Researcher: The target is a Roadblock/LAMTOR2 domain-containing protein from Thermotogae.

Target sequence: MDKLNRDKLESIATKVESLGEDVGLLLRLADTNGRSYGSPLPAEIPELIIALAKSTRSRSSTTIGKDMVYALPVFIEGETLIVIIYGEVREDHSFRLIKHVLERSMV

Starting minibinder: MDEFDVHFDLDASVSEIVQQMIDFLKKMLDERLKGLPEEQIRETAEILFNYFEELAKENPGVSTEDKEEFLRLIYAFQ

Backbone model:
């Protein structure tokens, strides 16, 4: 029943966006309204894939035009957070690496 | 360890989106989702129901057969 406060969520969101910049992907932390923290993404993300990722604890995905979009669940401090990945991920192991880095809070 | 990854082609026709939702609900009844707690299954079904209602409201051409099949599957999760 632990809740992440706003300061912690903003810190996590900064690390998510920064990791994306380091690896050449658009990564954003999803917020409670289906929007994202940080810099804007190229398109509005369907709330459905974010909600499904959270409820199933599994990665969900869709397309927006020609762009792949993923919602990746990440488990931090007892909470399931959703990381939006905007853009094609070519290798499946990249999802596991992103999840691992963020769950370990390593930058 | 992800037991179940899901992809929805939301750029598809409304008919194709509804069929994807029906297929997903059938998978939820299938053995692949038996590892999820009952509460998570109900939450997921509710999310799909709410999305379906909005979709059907905006697209009156959704077939009666598809509506009936979707609702039958949803009510299986109560």
């Amino acid at each position: 029943m632990d809740k992440l406060n706003r300061d912690k969520l903003e810190s996590i969101a900064t690390k998510v966006e920064s990791l994306g910049e380091d690896v050449g992907l658009l990564l954003r932390l999803a917020d409670t309204n289906g929007r994202s923290y940080g810099s804007p993404l190229p398109a509005e993300i369907p709330e459905l894939i974010i909600a499904l990722a959270k409820s199933t604890r599994s990665r969900s995905s869709t397309t927006i035009g020609k762009d792949m979009v993923y919602a990746l669940p990440v488990f931090i401090e007892g909470e399931t957070l959703i990381v939006i990945i905007y853009g094609e991920v070519r290798e499946d192991h990249s999802f596991r690496l992103i999840k691992h880095v963020l769950e370990r809070s390593m930058v | 360890m992800d037991e179940f990854d899901v992809h929805f082609d939301l750029d598809a026709s409304v008919s194709e989106i509804v069929q994807q939702m029906i297929d997903f609900l059938k998978k939820m009844l299938d053995e692949r989702l038996k590892g999820l707690p009952e509460e998570q299954i109900r939450e997921t079904a509710e999310i799909l129901f709410n999305y379906f209602e909005e979709l059907a409201k905006e697209n009156p051409g959704v077939s009666t057969e598809d509506k009936e099949e979707f609702l039958r599957l949803i009510y299986a999760f109560q």

Modeller: All structures and binding outcomes here are computed, not measured.

Researcher: What's the verdict on changing the binder's leucine 10 to valine?

Modeller: Unfavourable, with weaker predicted binding. In its loop, Leu10 rests against the target's Pro46, Leu48 and Thr62. Valine reaches only Pro46, so it is probably too short.

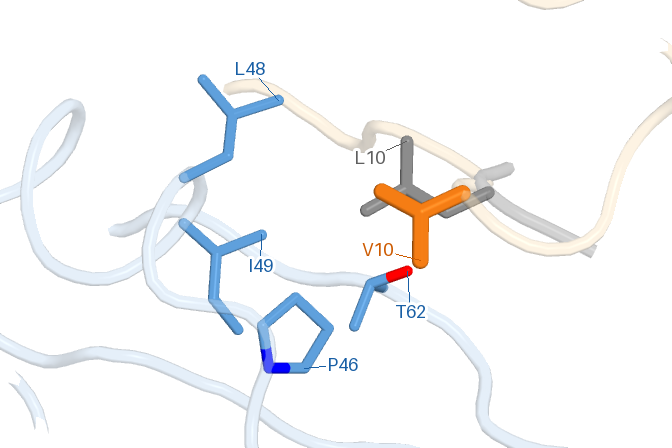
Leucine 10 to valine near target Pro46, Leu48 and Thr62, with the old side chain gray, the new orange and target residues blue. These views use one predicted model apiece and draw its polar contacts as dashes; a bond that most other predictions lack is treated as absent in the text.

Researcher: Would leucine 48 to tryptophan strengthen the binder's grip?

Modeller: No, the predicted grip is far weaker. This second-helix position keeps its contact with target Leu52 and adds target Leu48. Contacts alone don't explain the loss, though the ring may be too bulky.

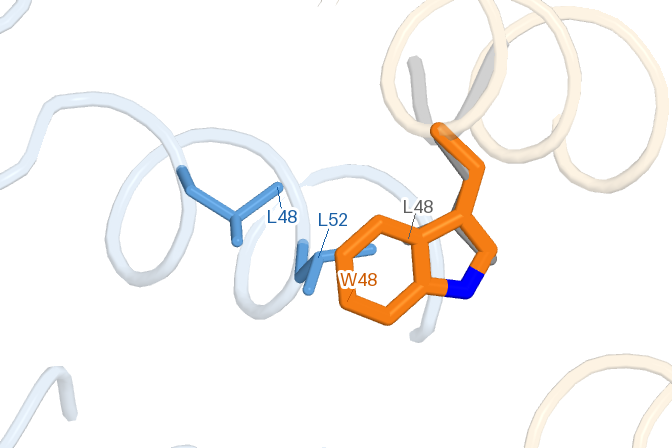
Binder leucine 48 to tryptophan, with target Leu48 and Leu52.

Researcher: Does the histidine 7 to leucine mutant bind more tightly than the template, our best design so far?

Modeller: No, predicted binding is much weaker. From the binder's strand, His7 hydrogen-bonds to the side chain and backbone of target Ser61 and lies against Ser61, Thr62 and Met68. Leucine cannot make those bonds and only touches Ser61, which likely explains the drop.

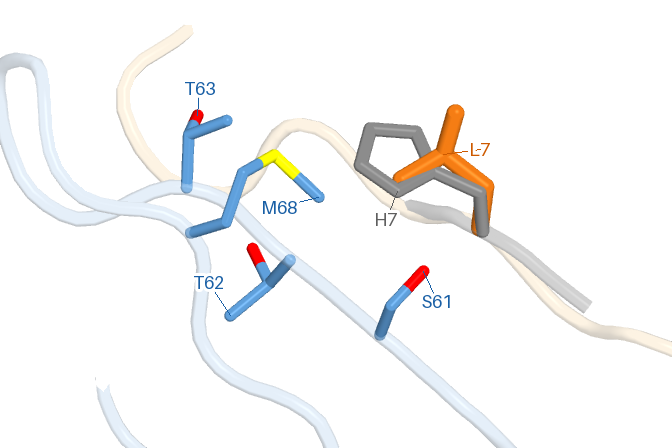
Histidine 7 to leucine, with target Ser61, Thr62 and Met68.

Researcher: Would ordering valine 6 to proline, phenylalanine 8 to leucine and aspartate 9 to asparagine together give me a better binder?

Modeller: No, a worse one is predicted. Proline lacks an amide hydrogen, and the strand loses a backbone bond to target Arg59. Leu8 trades target Leu52 for Leu48, while Asn9 gains a hydrogen bond to target Thr63. No single edit can be blamed.

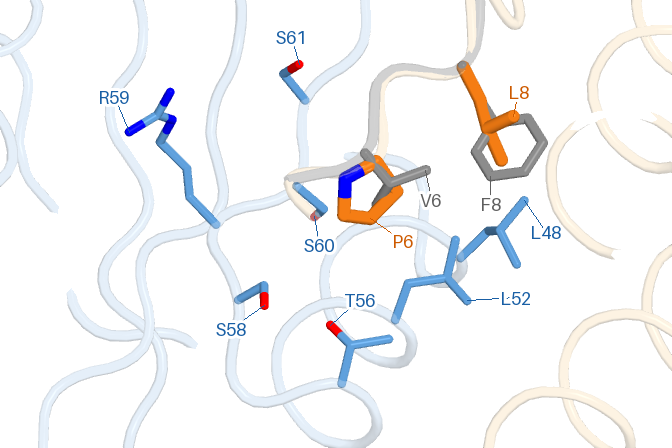
Valine 6 to proline and phenylalanine 8 to leucine, with target Leu48, Leu52 and Arg59.

Researcher: I'm tempted to drop the mutant combining phenylalanine 4 to threonine, aspartate 5 to asparagine and histidine 7 to phenylalanine. Would I miss a better binder?

Modeller: No, drop it; predicted binding declines. Thr4 loses a backbone bond to target Ser58. Asn5 hydrogen-bonds to target Arg59 and Ser61 but gives up the Arg59 salt bridge, and Phe7 lacks histidine's bonds to Ser61. Any of these could contribute.

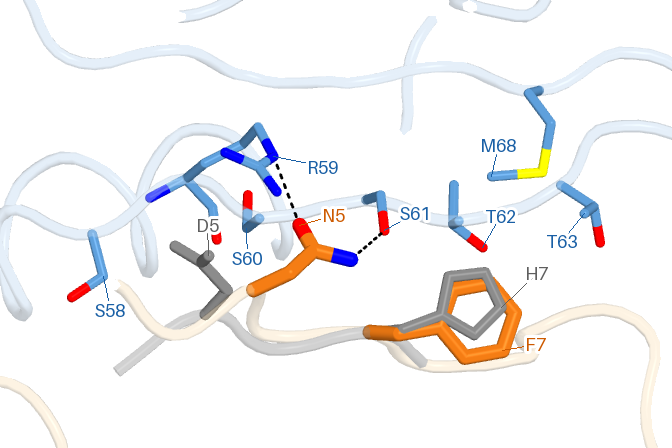
Aspartate 5 to asparagine and histidine 7 to phenylalanine, with target Arg59 and Ser61.

Researcher: How does glutamate 43 to glutamine alter recognition of the target?

Modeller: Predicted recognition is unchanged. On the second helix, Glu43 leans on target Ser55, while glutamine only grazes it. Neither that contact nor the charge seems essential here.

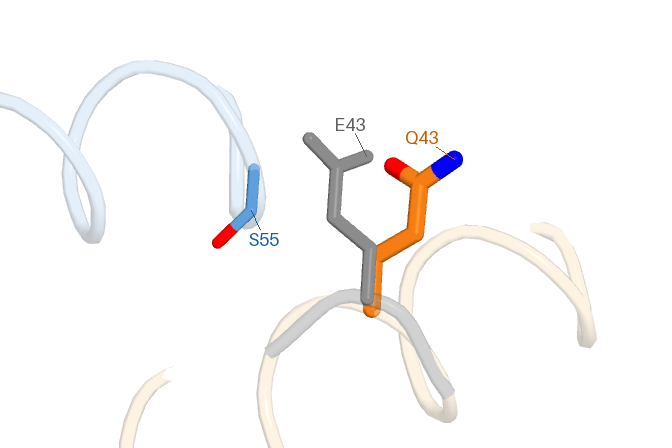
Glutamate 43 to glutamine, with target Ser55.

Researcher: What's the verdict on aspartate 11 to glutamine?

Modeller: Favourable: predicted binding improves. The loop residue Asp11 bonds only to the target's Gly65 backbone. Glutamine keeps that bond, adds others to Thr63's backbone and side chain, and lies against Ile64. Its longer reach and hydrogen-donating amide probably suit this strand edge. This mutant becomes the template.

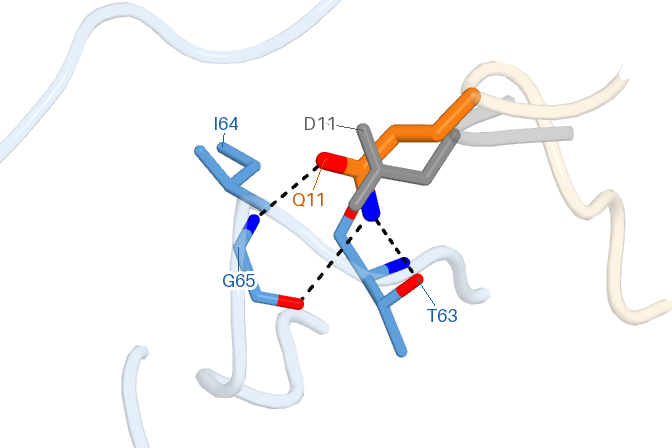
Aspartate 11 to glutamine, with target Thr63, Ile64 and Gly65.

Researcher: Would aspartate 2 to leucine, glutamate 3 to glycine and glutamate 58 to alanine together strengthen the grip?

Modeller: Yes, the modelled grip strengthens. Asp2 has no stable contact, whereas Leu2 settles against target Thr56 and Ser58 and makes a backbone bond to Ser58. Gly3 and Ala58 make no lasting contact, and the binder's Asp5 and Val6 lose hydrogen bonds to target Arg59. Leu2 is a plausible contributor, but it isn't isolated from the removal of three negative charges. All three edits join the template.

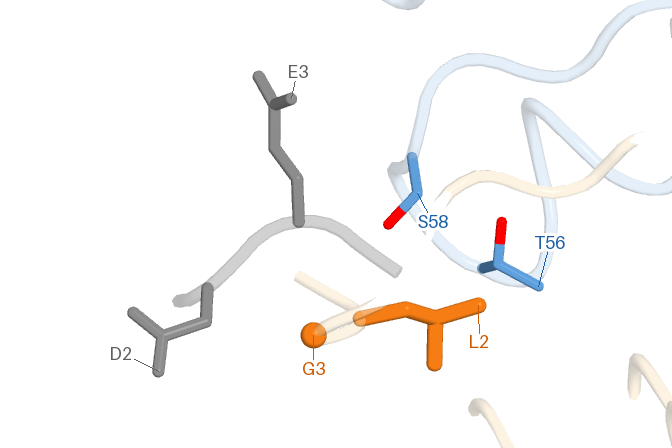
Aspartate 2 to leucine and glutamate 3 to glycine near target Thr56 and Ser58, with the old binder overlaid on the new pose.

Researcher: Does the leucine 48 to isoleucine mutant bind more tightly than this template?

Modeller: No, predicted binding is essentially unchanged. Both side chains meet target Leu52, suggesting that a similarly sized hydrophobe suffices. Leucine stays.

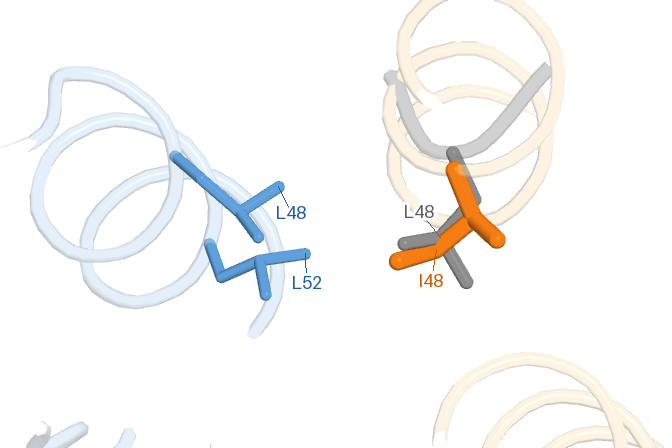
Binder leucine 48 to isoleucine, with target Leu48 and Leu52.

Researcher: Would ordering leucine 10 to isoleucine give me a better binder?

Modeller: No, a worse one in the model. Like valine, isoleucine keeps target Pro46 but loses target Leu48, which the binder's Phe8 picks up. Branching next to the backbone seems a poor fit here.

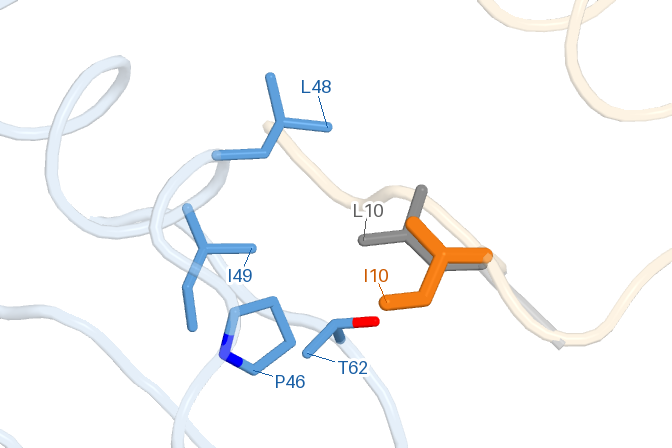
Leucine 10 to isoleucine, with target Pro46 and Leu48.

Researcher: Would dropping leucine 10 to phenylalanine mean missing a better binder?

Modeller: No, it is expected to bind about the same. The ring keeps target Pro46 and Leu48 and adds Ile49 and Thr62, while the binder's His7 loses target Met68. The broader coverage brings no net gain, so leucine stays.

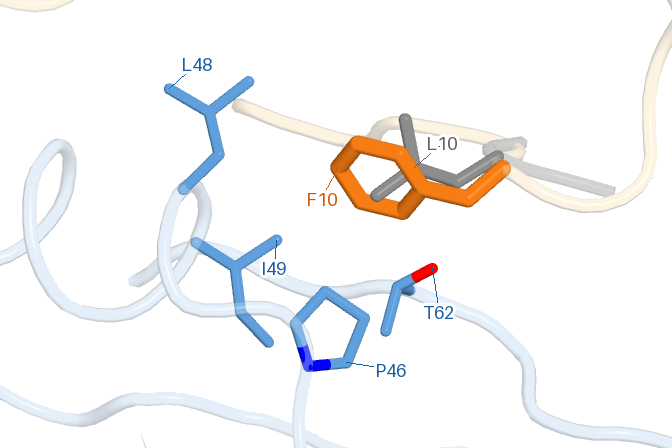
Leucine 10 to phenylalanine, with target Pro46, Leu48, Ile49 and Thr62.

Researcher: How does combining aspartate 5 to proline, leucine 10 to phenylalanine and asparagine 59 to histidine alter recognition?

Modeller: Predicted recognition worsens sharply. Pro5 touches target Arg59 but forfeits the salt bridge, and the binder's His7 and Gln11 each lose a hydrogen bond. Phe10 sits as it does alone, where it is neutral, and His59 makes no stable contact. That makes proline the likeliest cause, though it isn't isolated.

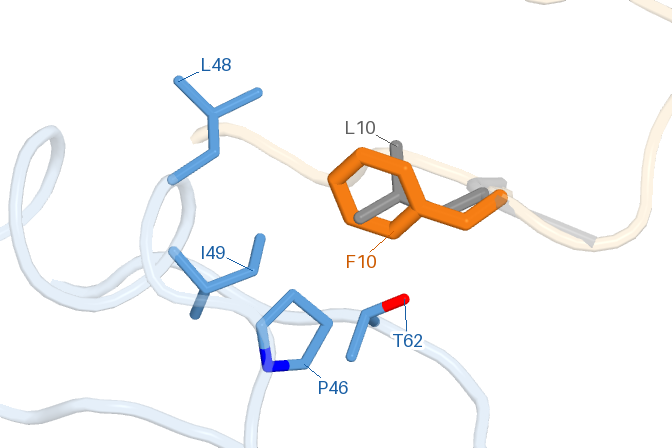
Leucine 10 to phenylalanine in the combined mutant, with target Pro46, Leu48, Ile49 and Thr62.

Researcher: What's the verdict on phenylalanine 8 to isoleucine?

Modeller: Unfavourable; predicted binding weakens. The backbone bonds to target Ser61 and Thr62 survive, but the side chain no longer reaches Leu52. Neighbouring binder residues gain contacts, apparently too little to replace the ring.

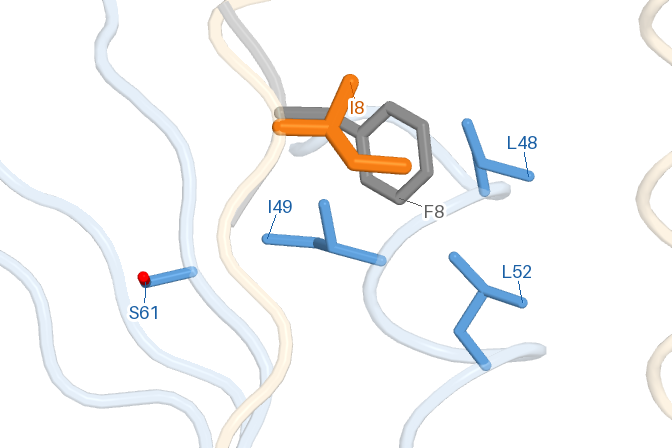
Phenylalanine 8 to isoleucine, with target Leu52 and Ser61.

Researcher: Would histidine 7 to leucine, phenylalanine 8 to tyrosine and leucine 10 to tryptophan together strengthen the grip?

Modeller: No, the predicted grip is far weaker. The model cannot place this binder reliably, so there are no new contacts to interpret. Leu7 is harmful alone, leaving the effects of the two larger rings unknown.

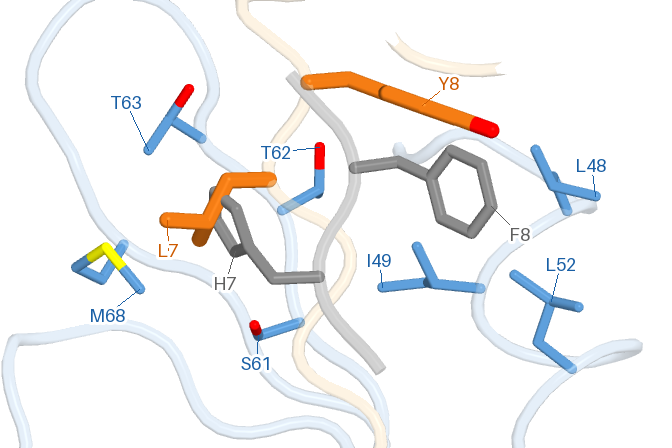
Histidine 7 to leucine and phenylalanine 8 to tyrosine, with target Leu52, Ser61 and Met68.

Researcher: Does a mutant with phenylalanine 8 to isoleucine, glutamine 40 to glutamate and threonine 44 to alanine bind more tightly than the template?

Modeller: No, modelled binding is much weaker. Ile8 again loses target Leu52. On the second helix, Glu40 gains a salt bridge to target Arg57, but Ala44 gives up threonine's hydrogen bond to target Ser55 and its snug fit against Thr56. The drop exceeds that of Ile8 alone, so the helix edits probably add to it.

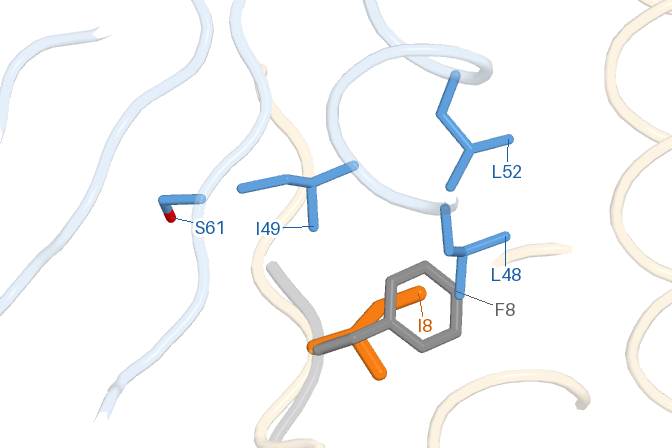
Phenylalanine 8 to isoleucine in the combined mutant, with target Leu48, Leu52 and Ser61.

Researcher: Would ordering aspartate 9 to glutamate give me a better binder?

Modeller: No, an equivalent one is predicted. Asp9 only brushes target Thr63. The longer glutamate hydrogen-bonds to it, but such a bond may gain little over bonding to water.

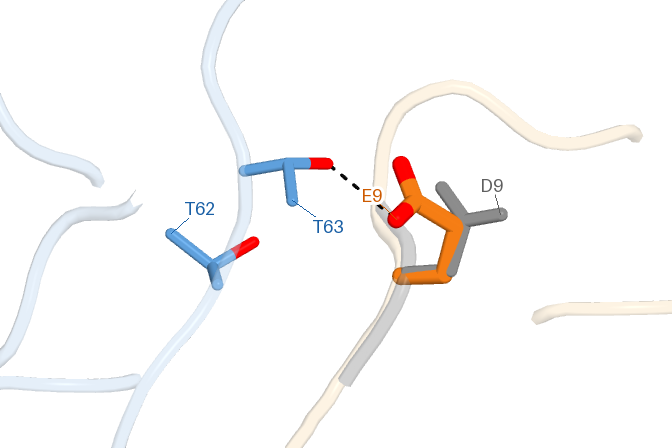
Aspartate 9 to glutamate, with target Thr62 and Thr63.

Researcher: I'm tempted to drop valine 6 to isoleucine. Would I miss a better binder?

Modeller: No, predicted binding is about the same. Isoleucine keeps the contact with target Ser60 and the backbone pairing with Ser61, and also reaches Thr56. Either branched residue seems to suit this strand position.

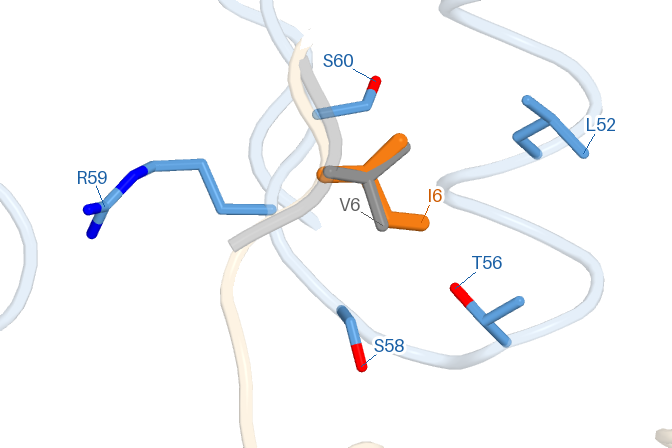
Valine 6 to isoleucine, with target Thr56 and Ser60.

Researcher: Which design comes out best?

Modeller: The template carrying aspartate 2 to leucine, glutamate 3 to glycine, aspartate 11 to glutamine and glutamate 58 to alanine. It has a confidently modelled interface and is predicted to bind far better than the starting design.

Final sequence: MLGFDVHFDLQASVSEIVQQMIDFLKKMLDERLKGLPEEQIRETAEILFNYFEELAKANPGVSTEDKEEFLRLIYAFQ

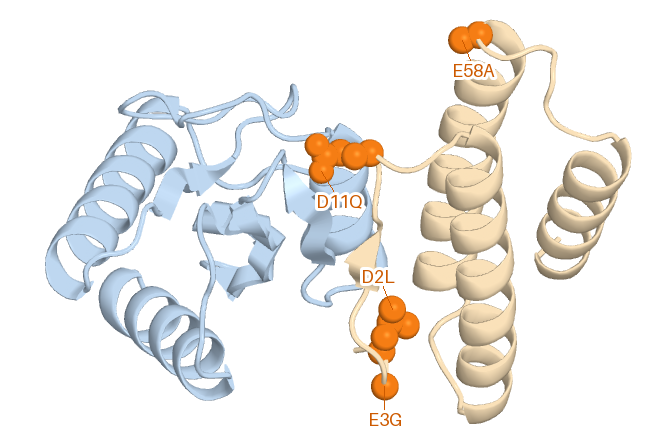
The final complex, with the target pale blue, the binder pale orange and changed side chains as orange spheres.

Researcher: So what does this target want from a binder?

Modeller: The predictions favor a strand paired with target Ser61 and Thr62, with valine or isoleucine at binder position 6, a hydrogen-bonding histidine at 7 and phenylalanine at 8 reaching target Leu52. After it, they favor leucine or phenylalanine at 10 against target Pro46 and Leu48, and glutamine at 11 bonding to target Thr63 and Gly65. With less certainty, they favor Leu2 against target Thr56 and Ser58, and Asp5 paired with target Arg59.

On the helix, the best design keeps Thr44 bonded to target Ser55, while Ile47, Tyr51 and leucine at 48, where isoleucine also serves, cover the target's Leu48, Ala51 and Leu52.

The predictions argue against leucine at 7, isoleucine at 8, valine or isoleucine at 10, tryptophan at 48 and, tentatively, proline at 5 or 6. Extra contacts alone do not assure better predicted binding.